Antibody mutations against a nucleoside 2-deoxyribosyltransferase

How can an antibody fit a surface where charged side chains, hydrophobic patches and exposed backbone lie side by side? Burying nonpolar groups is favorable, but polar groups stripped of water need new partners. This site on nucleoside 2-deoxyribosyltransferase from Planctomycetota poses that problem.

Target sequence: MRFFIAGIMQGSHVEAVLHGQDYREQLTTLLGRFYPDSDIYDPRHEHRESLHYDDQQGCDVFMMHNRMCGEVDVVVAFLPEASMGTAIEVWEAFRHGRRVVTISPLEKNWVVRYCSHLVLEDFSALEQALEDGTFQQIVGGEPG

Starting antibody Fv: VH: QITLKESGPTLVKPTQTLTLTCTVSGFSVSDFAVHWIRQPPGKALEWLGVIGFNGKTKYNAAFMSRLTITKDNSKNQVVLTMNNMDPVDTATYYCARLEYTPNSGTYWGQGTLVTVSS VL: DIQMTQSPSSLSASVGDRVTITCKASQDIRLVVAWYQQKPGKAPKLLIYDAFRRATGVPDRFSGSGYGTDFTFTISSLQPEDIATYFCQQYANLSVTFGQGTKLEIK

Folding the sequences together gives this model.
């Protein structure tokens, strides 16, 4: 099972959140608990220095990530607010017949609504879906 | 290859308890949810309930007062128990693994007809 | 729970005809609807999932469309082997539910 973690990779800033954890790390940890044999790609982890990329590097990485979204089994998107980059990643997954699980309160946003196979309000809802089999019903594959 | 097979009694008297066993091959019930679904003769499919890979269950509200689903990971089996059977419970009972992905489909047992009559 | 209301309950058509069956969900389920074919004495066979995607090995004459609450299943040119009962089914949650079914017969 190959997962791609979609969301603002380099947004306006890197935040120290109240619980001291980046959403990408939370997703990777949670998915890894239920799918220990999966390949989980986190663009931020793989490209921590992206703020320093020149135009060639930035373009190549952007295009590579969009291609990956069409090639993985599942894109897990975190959309607490609208993001053009994440919307492109979600669309690439959906149009290539990949599974899209979106964590977002934006239930009426057209990308969230029309390009997601499962929409979850928050991380607690994601954990519940992973525990009870709802996630597996939509994405398939063996949990560990 | 993935198979599911229902086994148990084919005739049950009213008020008795039905016990059906779904024996699974080609995957582990510790890794996948298994559903129970029934179909009265000539009628629509009715979802009864599901047991998740972690053992958590969810039941159709219409049946939950008399329905129990359990599993035995070591035997790769899922068991349906339904109390207080009535002639209206006459149906073909299926166990199924349900996935809706490009690389898989749904997997159903062949079904077992259970007749409830005196 | 989410109710699926299917129509018509039965349908008679000639070989080569276009056949259309509809389902209405009691609440918004976006695209997570499946269509099954069931022949007598057999378990259901998945034809369509995600409202519009054909399952592996399903002929091109079978198609699905719709979004939200209103869904349509179409056989573009009916064949003799398509005699069966057809069901819609939602899978927006683990409490999957089925339409009442449409019995399709050849005239």
């Amino acid at each position: 099972m190959r997962f791609f973690i979609a969301g603002i990779m380099q947004g306006s800033h890197v935040e120290a959140v109240l619980h001291g954890q980046d959403y990408r790390e939370q997703l990777t940890t949670l998915l890894g608990r239920f799918y220990p044999d999966s390949d989980i790609y986190d663009p931020r982890h793989e490209h921590r220095e992206s703020l320093h990329y020149d135009d060639q590097q930035g373009c190549d990485v952007f295009m590579m990530h969009n291609r990956m979204c069409g090639e993985v089994d599942v894109v897990v998107a975190f959309l607490p607010e609208a993001s053009m980059g994440t919307a492109i990643e979600v669309w690439e997954a959906f149009r290539h017949g990949r599974r899209v699980v979106t964590i977002s309160p934006l239930e009426k946003n057209w990308v969230v609504r029309y390009c997601s196979h499962l929409v979850l309000e928050d991380f607690s809802a994601l954990e519940q879906a992973l525990e009870d089999g709802t996630f597996q019903q939509i994405v398939g594959g063996e949990p560990g | 290859q993935i198979t599911l097979k229902e086994s148990g009694p084919t005739l049950v008297k009213p008020t008795q308890t039905l016990t059906l066993t779904c024996t699974v091959s080609g995957f582990s019930v510790s890794d996948f949810a298994v559903h129970w679904i029934r179909q009265p003769p000539g009628k629509a499919l009715e979802w009864l309930g599901v047991i998740g890979f972690n053992g958590k269950t969810k039941y159709n509200a219409a049946f939950m007062s008399r329905l129990t689903i359990t599993k035995d990971n070591s035997k790769n089996q899922v068991v349906l128990t339904m109390n207080n059977m009535d002639p209206v419970d006459t149906a073909t009972y299926y166990c199924a693994r349900l996935e809706y992905t490009p690389n898989s489909g749904t997997y159903w047992g062949q079904g077992t007809l259970v007749t409830v009559s005196s | 729970d989410i109710q699926m209301t299917q129509s018509p309950s039965s349908l008679s058509a000639s070989v080569g005809d276009r056949v259309t069956i509809t389902c209405k969900a009691s609440q918004d389920i976006r695209l997570v609807v499946a269509w099954y074919q069931q022949k007598p004495g057999k378990a259901p066979k998945l034809l369509i999932y995600d409202a519009f995607r054909r399952a592996t090995g399903v002929p091109d004459r079978f198609s699905g469309s719709g979004y939200g609450t209103d869904f349509t299943f179409t056989i573009s040119s009916l064949q003799p082997e398509d005699i069966a009962t057809y069901f819609c089914q939602q899978y927006a949650n683990l409490s999957v539910t089925f339409g009442q079914g449409t019995k399709l017969e050849i005239k």

The structures are computed, and every effect on binding is a prediction drawn from them, not a measurement. H: and L: mark the antibody's heavy and light chains, and unprefixed residues belong to the target. Numbering is sequential along each chain. Each step mutates the best design so far, called the template, and is compared with it.

Problem: H:F32 rests against Q136, G141 and E142, and H:F53 against F34, L130 and E131. What happens to binding with H:F32Y and H:F53W together?

Solution: It likely stays put, so the template stands. The tyrosine keeps G141 and E142, while the tryptophan meets F34 and P143. The larger rings seem to rearrange contacts without net benefit.

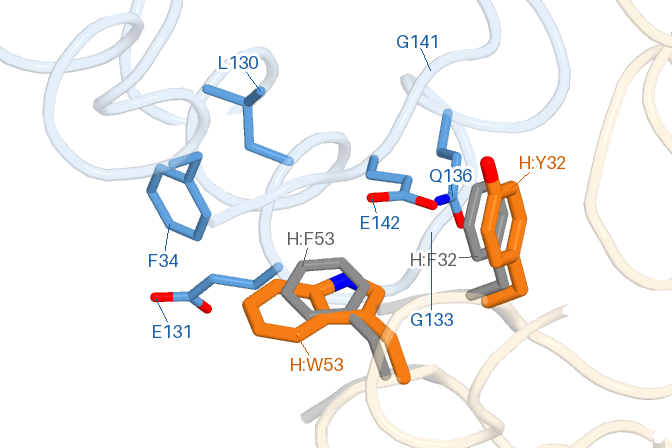
H:F32Y and H:F53W near F34, E131, Q136 and E142, with old side chains gray, new ones orange and target residues blue. The close-ups each come from a single predicted structure, whose polar contacts are dashed; only those that persist from model to model count as bonds in the text.

Problem: H:Y100 lies against Q137, and its backbone hydrogen bonds to R99 and Q137. What does H:Y100D do to affinity?

Solution: It is predicted to leave it alone and is not kept. The aspartate finds no lasting partner, but H:P102 settles against R99 and L:V32 against H117, which may compensate.

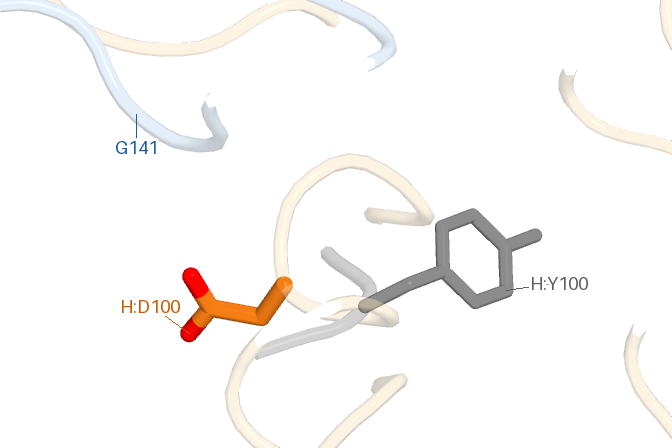
H:Y100D near G141, with the old binder laid onto the new pose.

Problem: Framework residue L:Y49 only grazes R99. How would binding shift if the antibody took on L:Y49Q?

Solution: It would probably not shift, and tyrosine stays. Glutamine also just brushes R99, suggesting that this position contributes little.

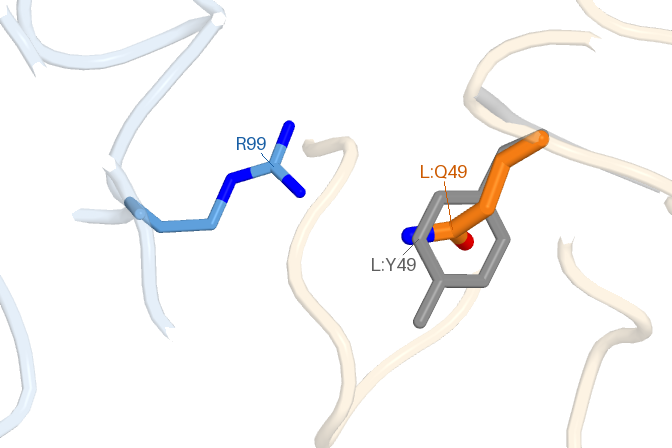
L:Y49Q beside R99.

Problem: H:G52, in CDR-H2, hardly reaches D132. What happens to binding in the H:G52I variant?

Solution: It likely goes up, and this variant becomes the template. Isoleucine lies against D132, plausibly filling space that glycine leaves empty. Elsewhere, the L:Y91 backbone gains a hydrogen bond to Q137, while H:D31 and H:H35 lose theirs to Q136 and Q137, respectively.

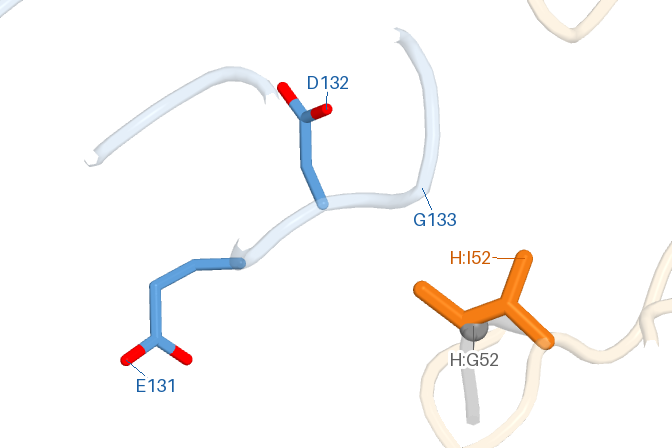
H:G52I near E131, D132 and G133.

Problem: In CDR-L3, L:Y91 and L:N93 both hydrogen bond to Q137 through their backbones. What do L:Y91P and L:N93E together do to affinity?

Solution: They are predicted to raise it, and both join the template. Proline keeps its bond, while glutamate only skims Q137. The backbones of H:L98 and H:Y100 gain bonds to Q137. Proline may steady the loop, but this step cannot assign credit to either mutation.

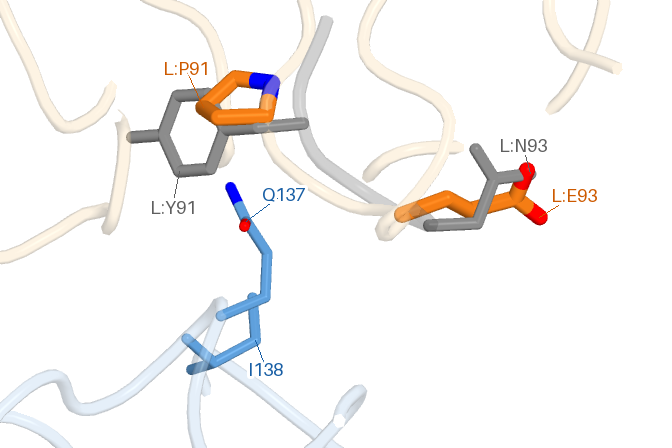
L:Y91P and L:N93E beside Q137 and I138.

Problem: L:D50, in CDR-L2, forms a salt bridge with R99 and a hydrogen bond to H117. How would binding shift with L:D50K?

Solution: It would likely weaken sharply, so aspartate stays. The variant cannot be placed reliably on the target. Lysine presumably breaks the bridge and brings a repelling positive charge toward R99.

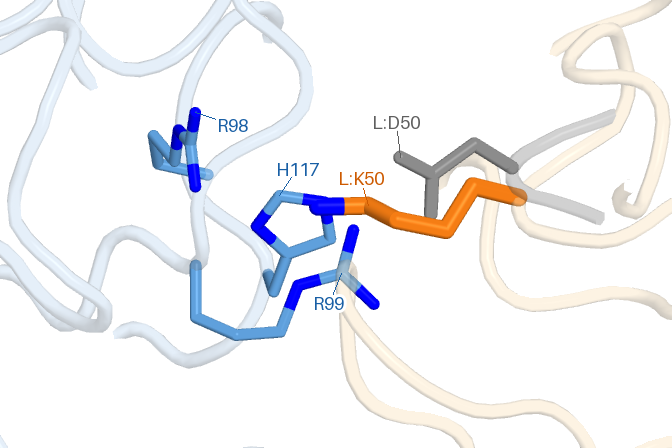
L:D50K laid onto the template's pose, near R98, R99 and H117.

Problem: L:V32, in CDR-L1, contacts H117, and L:E93 skims Q137. What happens to binding with L:V32Y and L:E93D?

Solution: It likely drops steeply, and neither is kept. Tyrosine meets I138 and hydrogen bonds to the Q137 backbone, while the aspartate's backbone also bonds to Q137. However, H:Y100 loses its bond to Q137, L:R30 its bond to S116, and L:L31 its contact with H117. The bulky ring may displace its neighbors, though the two mutations are not separated.

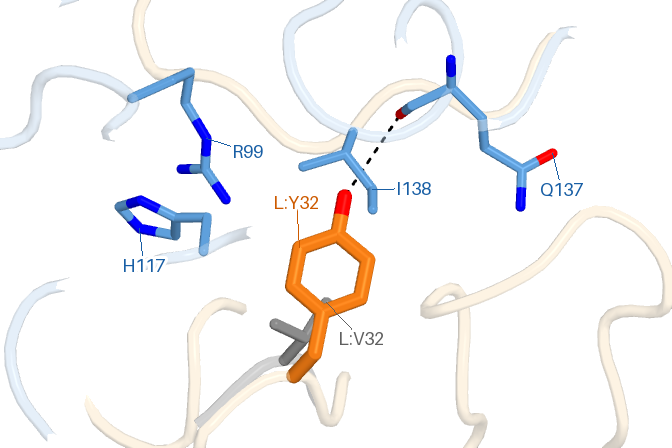
L:V32Y among R99, H117, Q137 and I138.

Problem: H:N103, in CDR-H3, makes glancing contact with D73 and R98. What does H:N103V do to affinity?

Solution: It is expected to leave it alone, and the template stands. Valine holds no lasting contact, so the asparagine probably adds little.

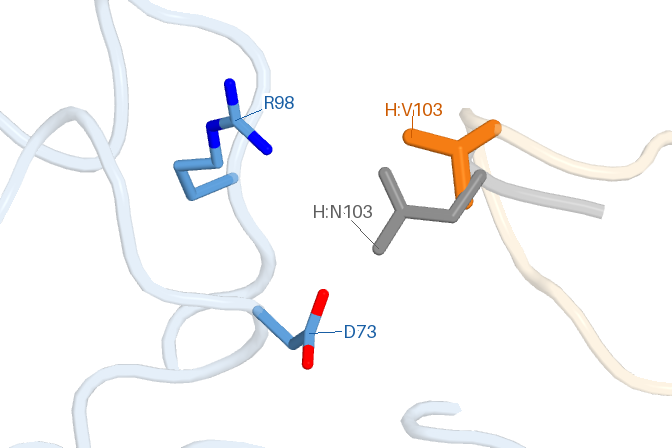
H:N103V near D73 and R98.

Problem: H:E99 sits against G140, and L:L31 against F94 and H117. How would binding shift with H:E99G and L:L31M?

Solution: It would probably not shift, and both are set aside. Glycine loses touch with the target, while methionine keeps the leucine's partners and adds S116. A salt bridge from H:K56 to E131 appears as heavy-chain backbone bonds to Q137 disappear, so gains and losses may cancel.

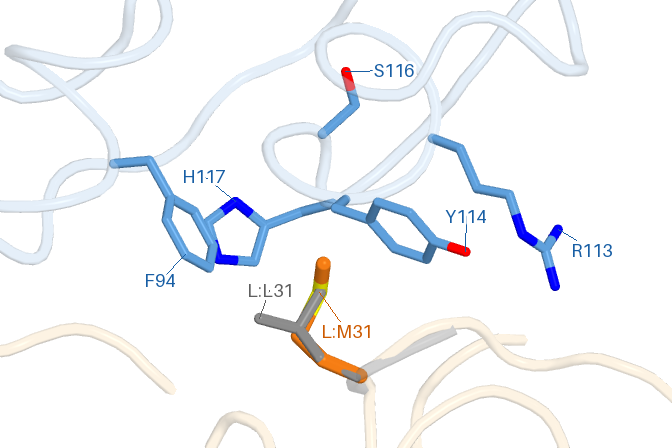
L:L31M near F94, S116 and H117.

Problem: H:P102 leans on R99. What happens to binding in the H:P102S variant?

Solution: It likely stays put, and proline remains. Serine only brushes G97 and R99, suggesting that neither the proline's contact nor its rigidity is essential.

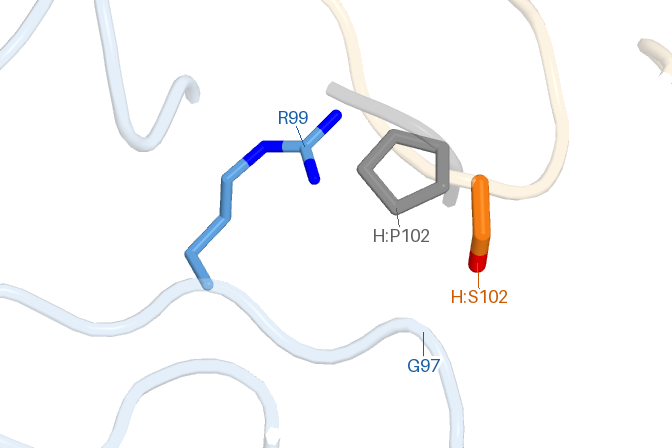
H:P102S beside G97 and R99.

Problem: In the template, H:K56 scarcely reaches E131. What does H:K56N do to affinity?

Solution: Predicted affinity holds level, and lysine stays. Asparagine has no steady partner. The lysine's salt bridge appears only in some variants and is probably worth little.

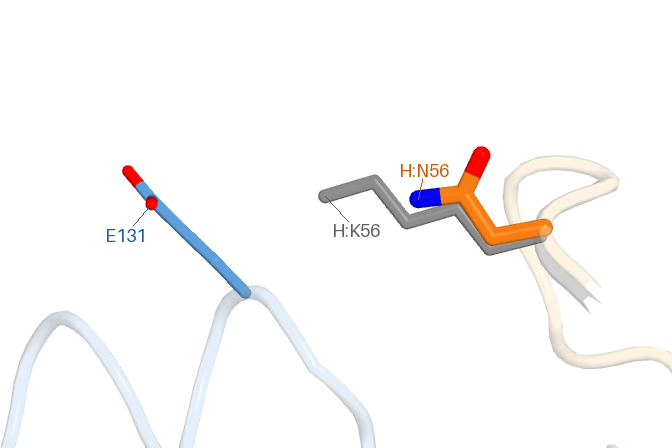
H:K56N near E131.

Problem: L:V32 still rests on H117. How would binding shift if the antibody took on L:V32L?

Solution: It would probably strengthen, and leucine enters the template. It lies against I138, while H:E99, L:E93 and L:L94 gain contacts with Q137 and H:L98 loses its bond there. A slightly longer aliphatic chain seems to reach this hydrophobic patch without the crowding a tyrosine ring may cause.

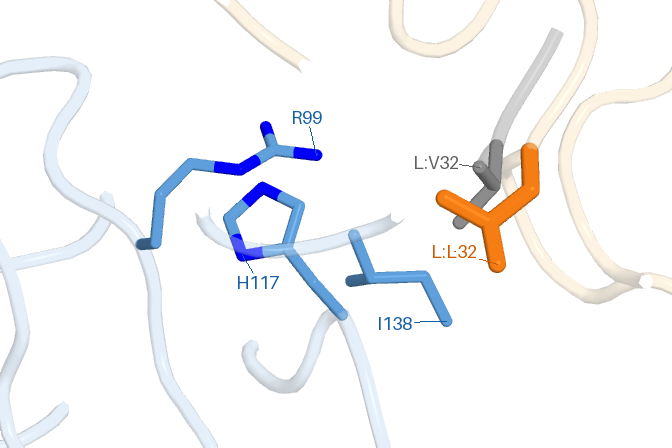
L:V32L among R99, H117 and I138.

Problem: H:E99 now contacts Q136 and Q137, and the L:P91 backbone bonds to Q137. What happens to binding with H:E99G and L:P91Y?

Solution: It likely stays put, so the template is unchanged. Glycine gives up its contacts, perhaps offset by new ones from its loop to R99 and D73. Tyrosine retains the backbone bond, which evidently does not require proline.

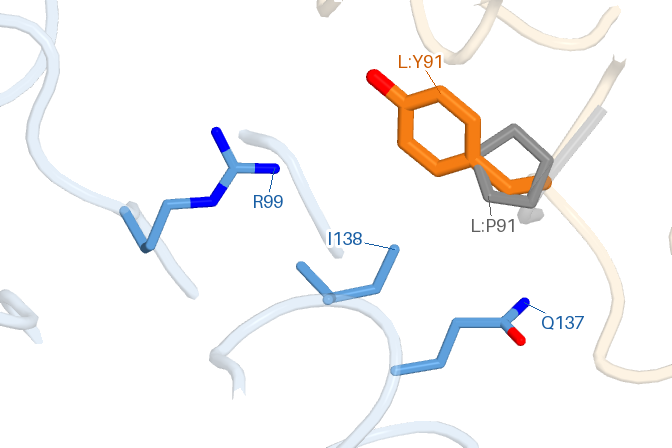
L:P91Y near R99, Q137 and I138.

Problem: L:D50 still pairs with R99 and hydrogen bonds to H117. What does the uncharged replacement L:D50Q do to affinity?

Solution: It is predicted to reduce it greatly and is discarded. No trustworthy bound arrangement emerges. Glutamine can hydrogen bond but is longer and cannot form a salt bridge. Together with the lysine result, this suggests that losing the short acid is itself costly.

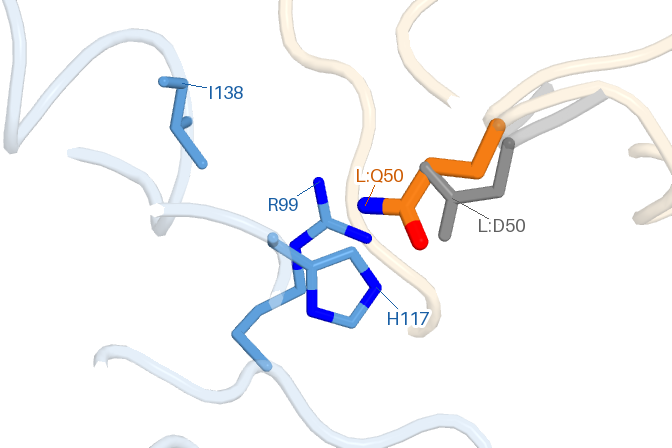
L:D50Q laid onto the template's pose, near R99, H117 and I138.

Problem: H:D31 touches P143. H:Y100 lies against R99 and V139 and hydrogen bonds to the backbones of G97 and Q137. How would binding shift with H:D31G and H:Y100F?

Solution: It would probably not shift, and neither is adopted. Glycine merely grazes G141 through P143. Phenylalanine keeps everything except the G97 bond, so the hydroxyl appears dispensable.

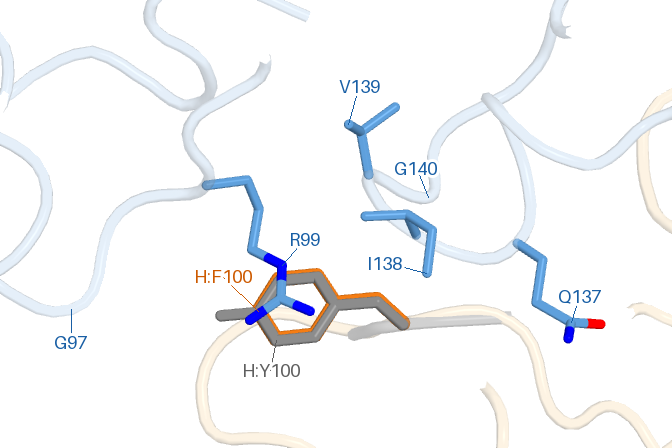
H:Y100F near G97, R99, Q137 and V139.

Problem: L:E93 bonds to Q137 through its backbone. What happens to binding in the L:E93S variant?

Solution: It likely stays put, and glutamate remains. Serine makes the same backbone bond, which may explain why charge and length matter little here.

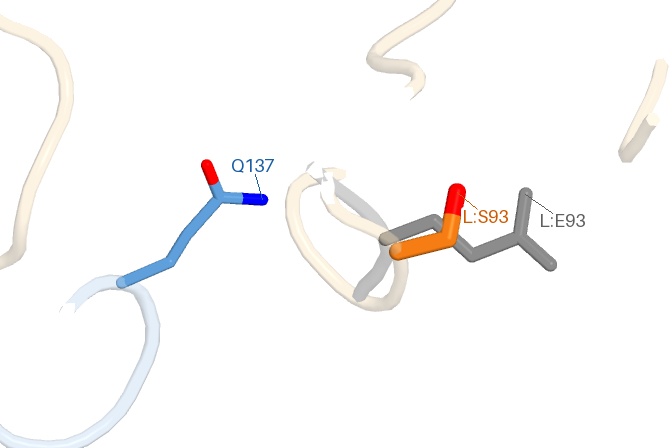
L:E93S beside Q137.

The best design carries H:G52I, L:V32L, L:Y91P and L:N93E. Its interface is modeled with confidence, and it is predicted to bind far better than the start.

Final sequence: VH: QITLKESGPTLVKPTQTLTLTCTVSGFSVSDFAVHWIRQPPGKALEWLGVIIFNGKTKYNAAFMSRLTITKDNSKNQVVLTMNNMDPVDTATYYCARLEYTPNSGTYWGQGTLVTVSS VL: DIQMTQSPSSLSASVGDRVTITCKASQDIRLLVAWYQQKPGKAPKLLIYDAFRRATGVPDRFSGSGYGTDFTFTISSLQPEDIATYFCQQPAELSVTFGQGTKLEIK

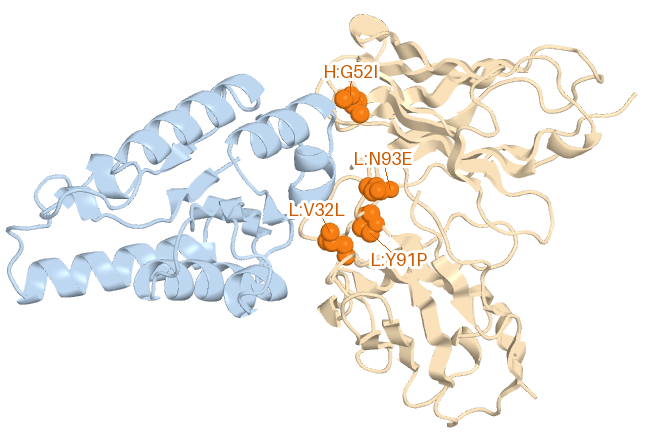
The whole final complex, with the target pale blue, the binder pale orange and side chains that differ from the start as orange spheres.

What does this target want from a binder? Most clearly, the predictions favor a short acid, L:D50, facing R99 and H117. They also favor aliphatic side chains, L:L32 against I138 and H:I52 against D132, and loops that offer Q137 the backbones of L:P91, L:E93 and H:Y100. The modeled interface further uses acidic L:D28 at R113, aromatic L:F52 at F94 and aromatic L:Y67 at R113 and Y114, though no step tests these.

The substitutions tried at L:Y49, H:K56, H:P102 and H:N103 make little predicted difference. The predictions argue against a positive or neutral replacement for L:D50 and, less certainly because L:E93D accompanies it, against a bulky aromatic ring at light-chain position 32.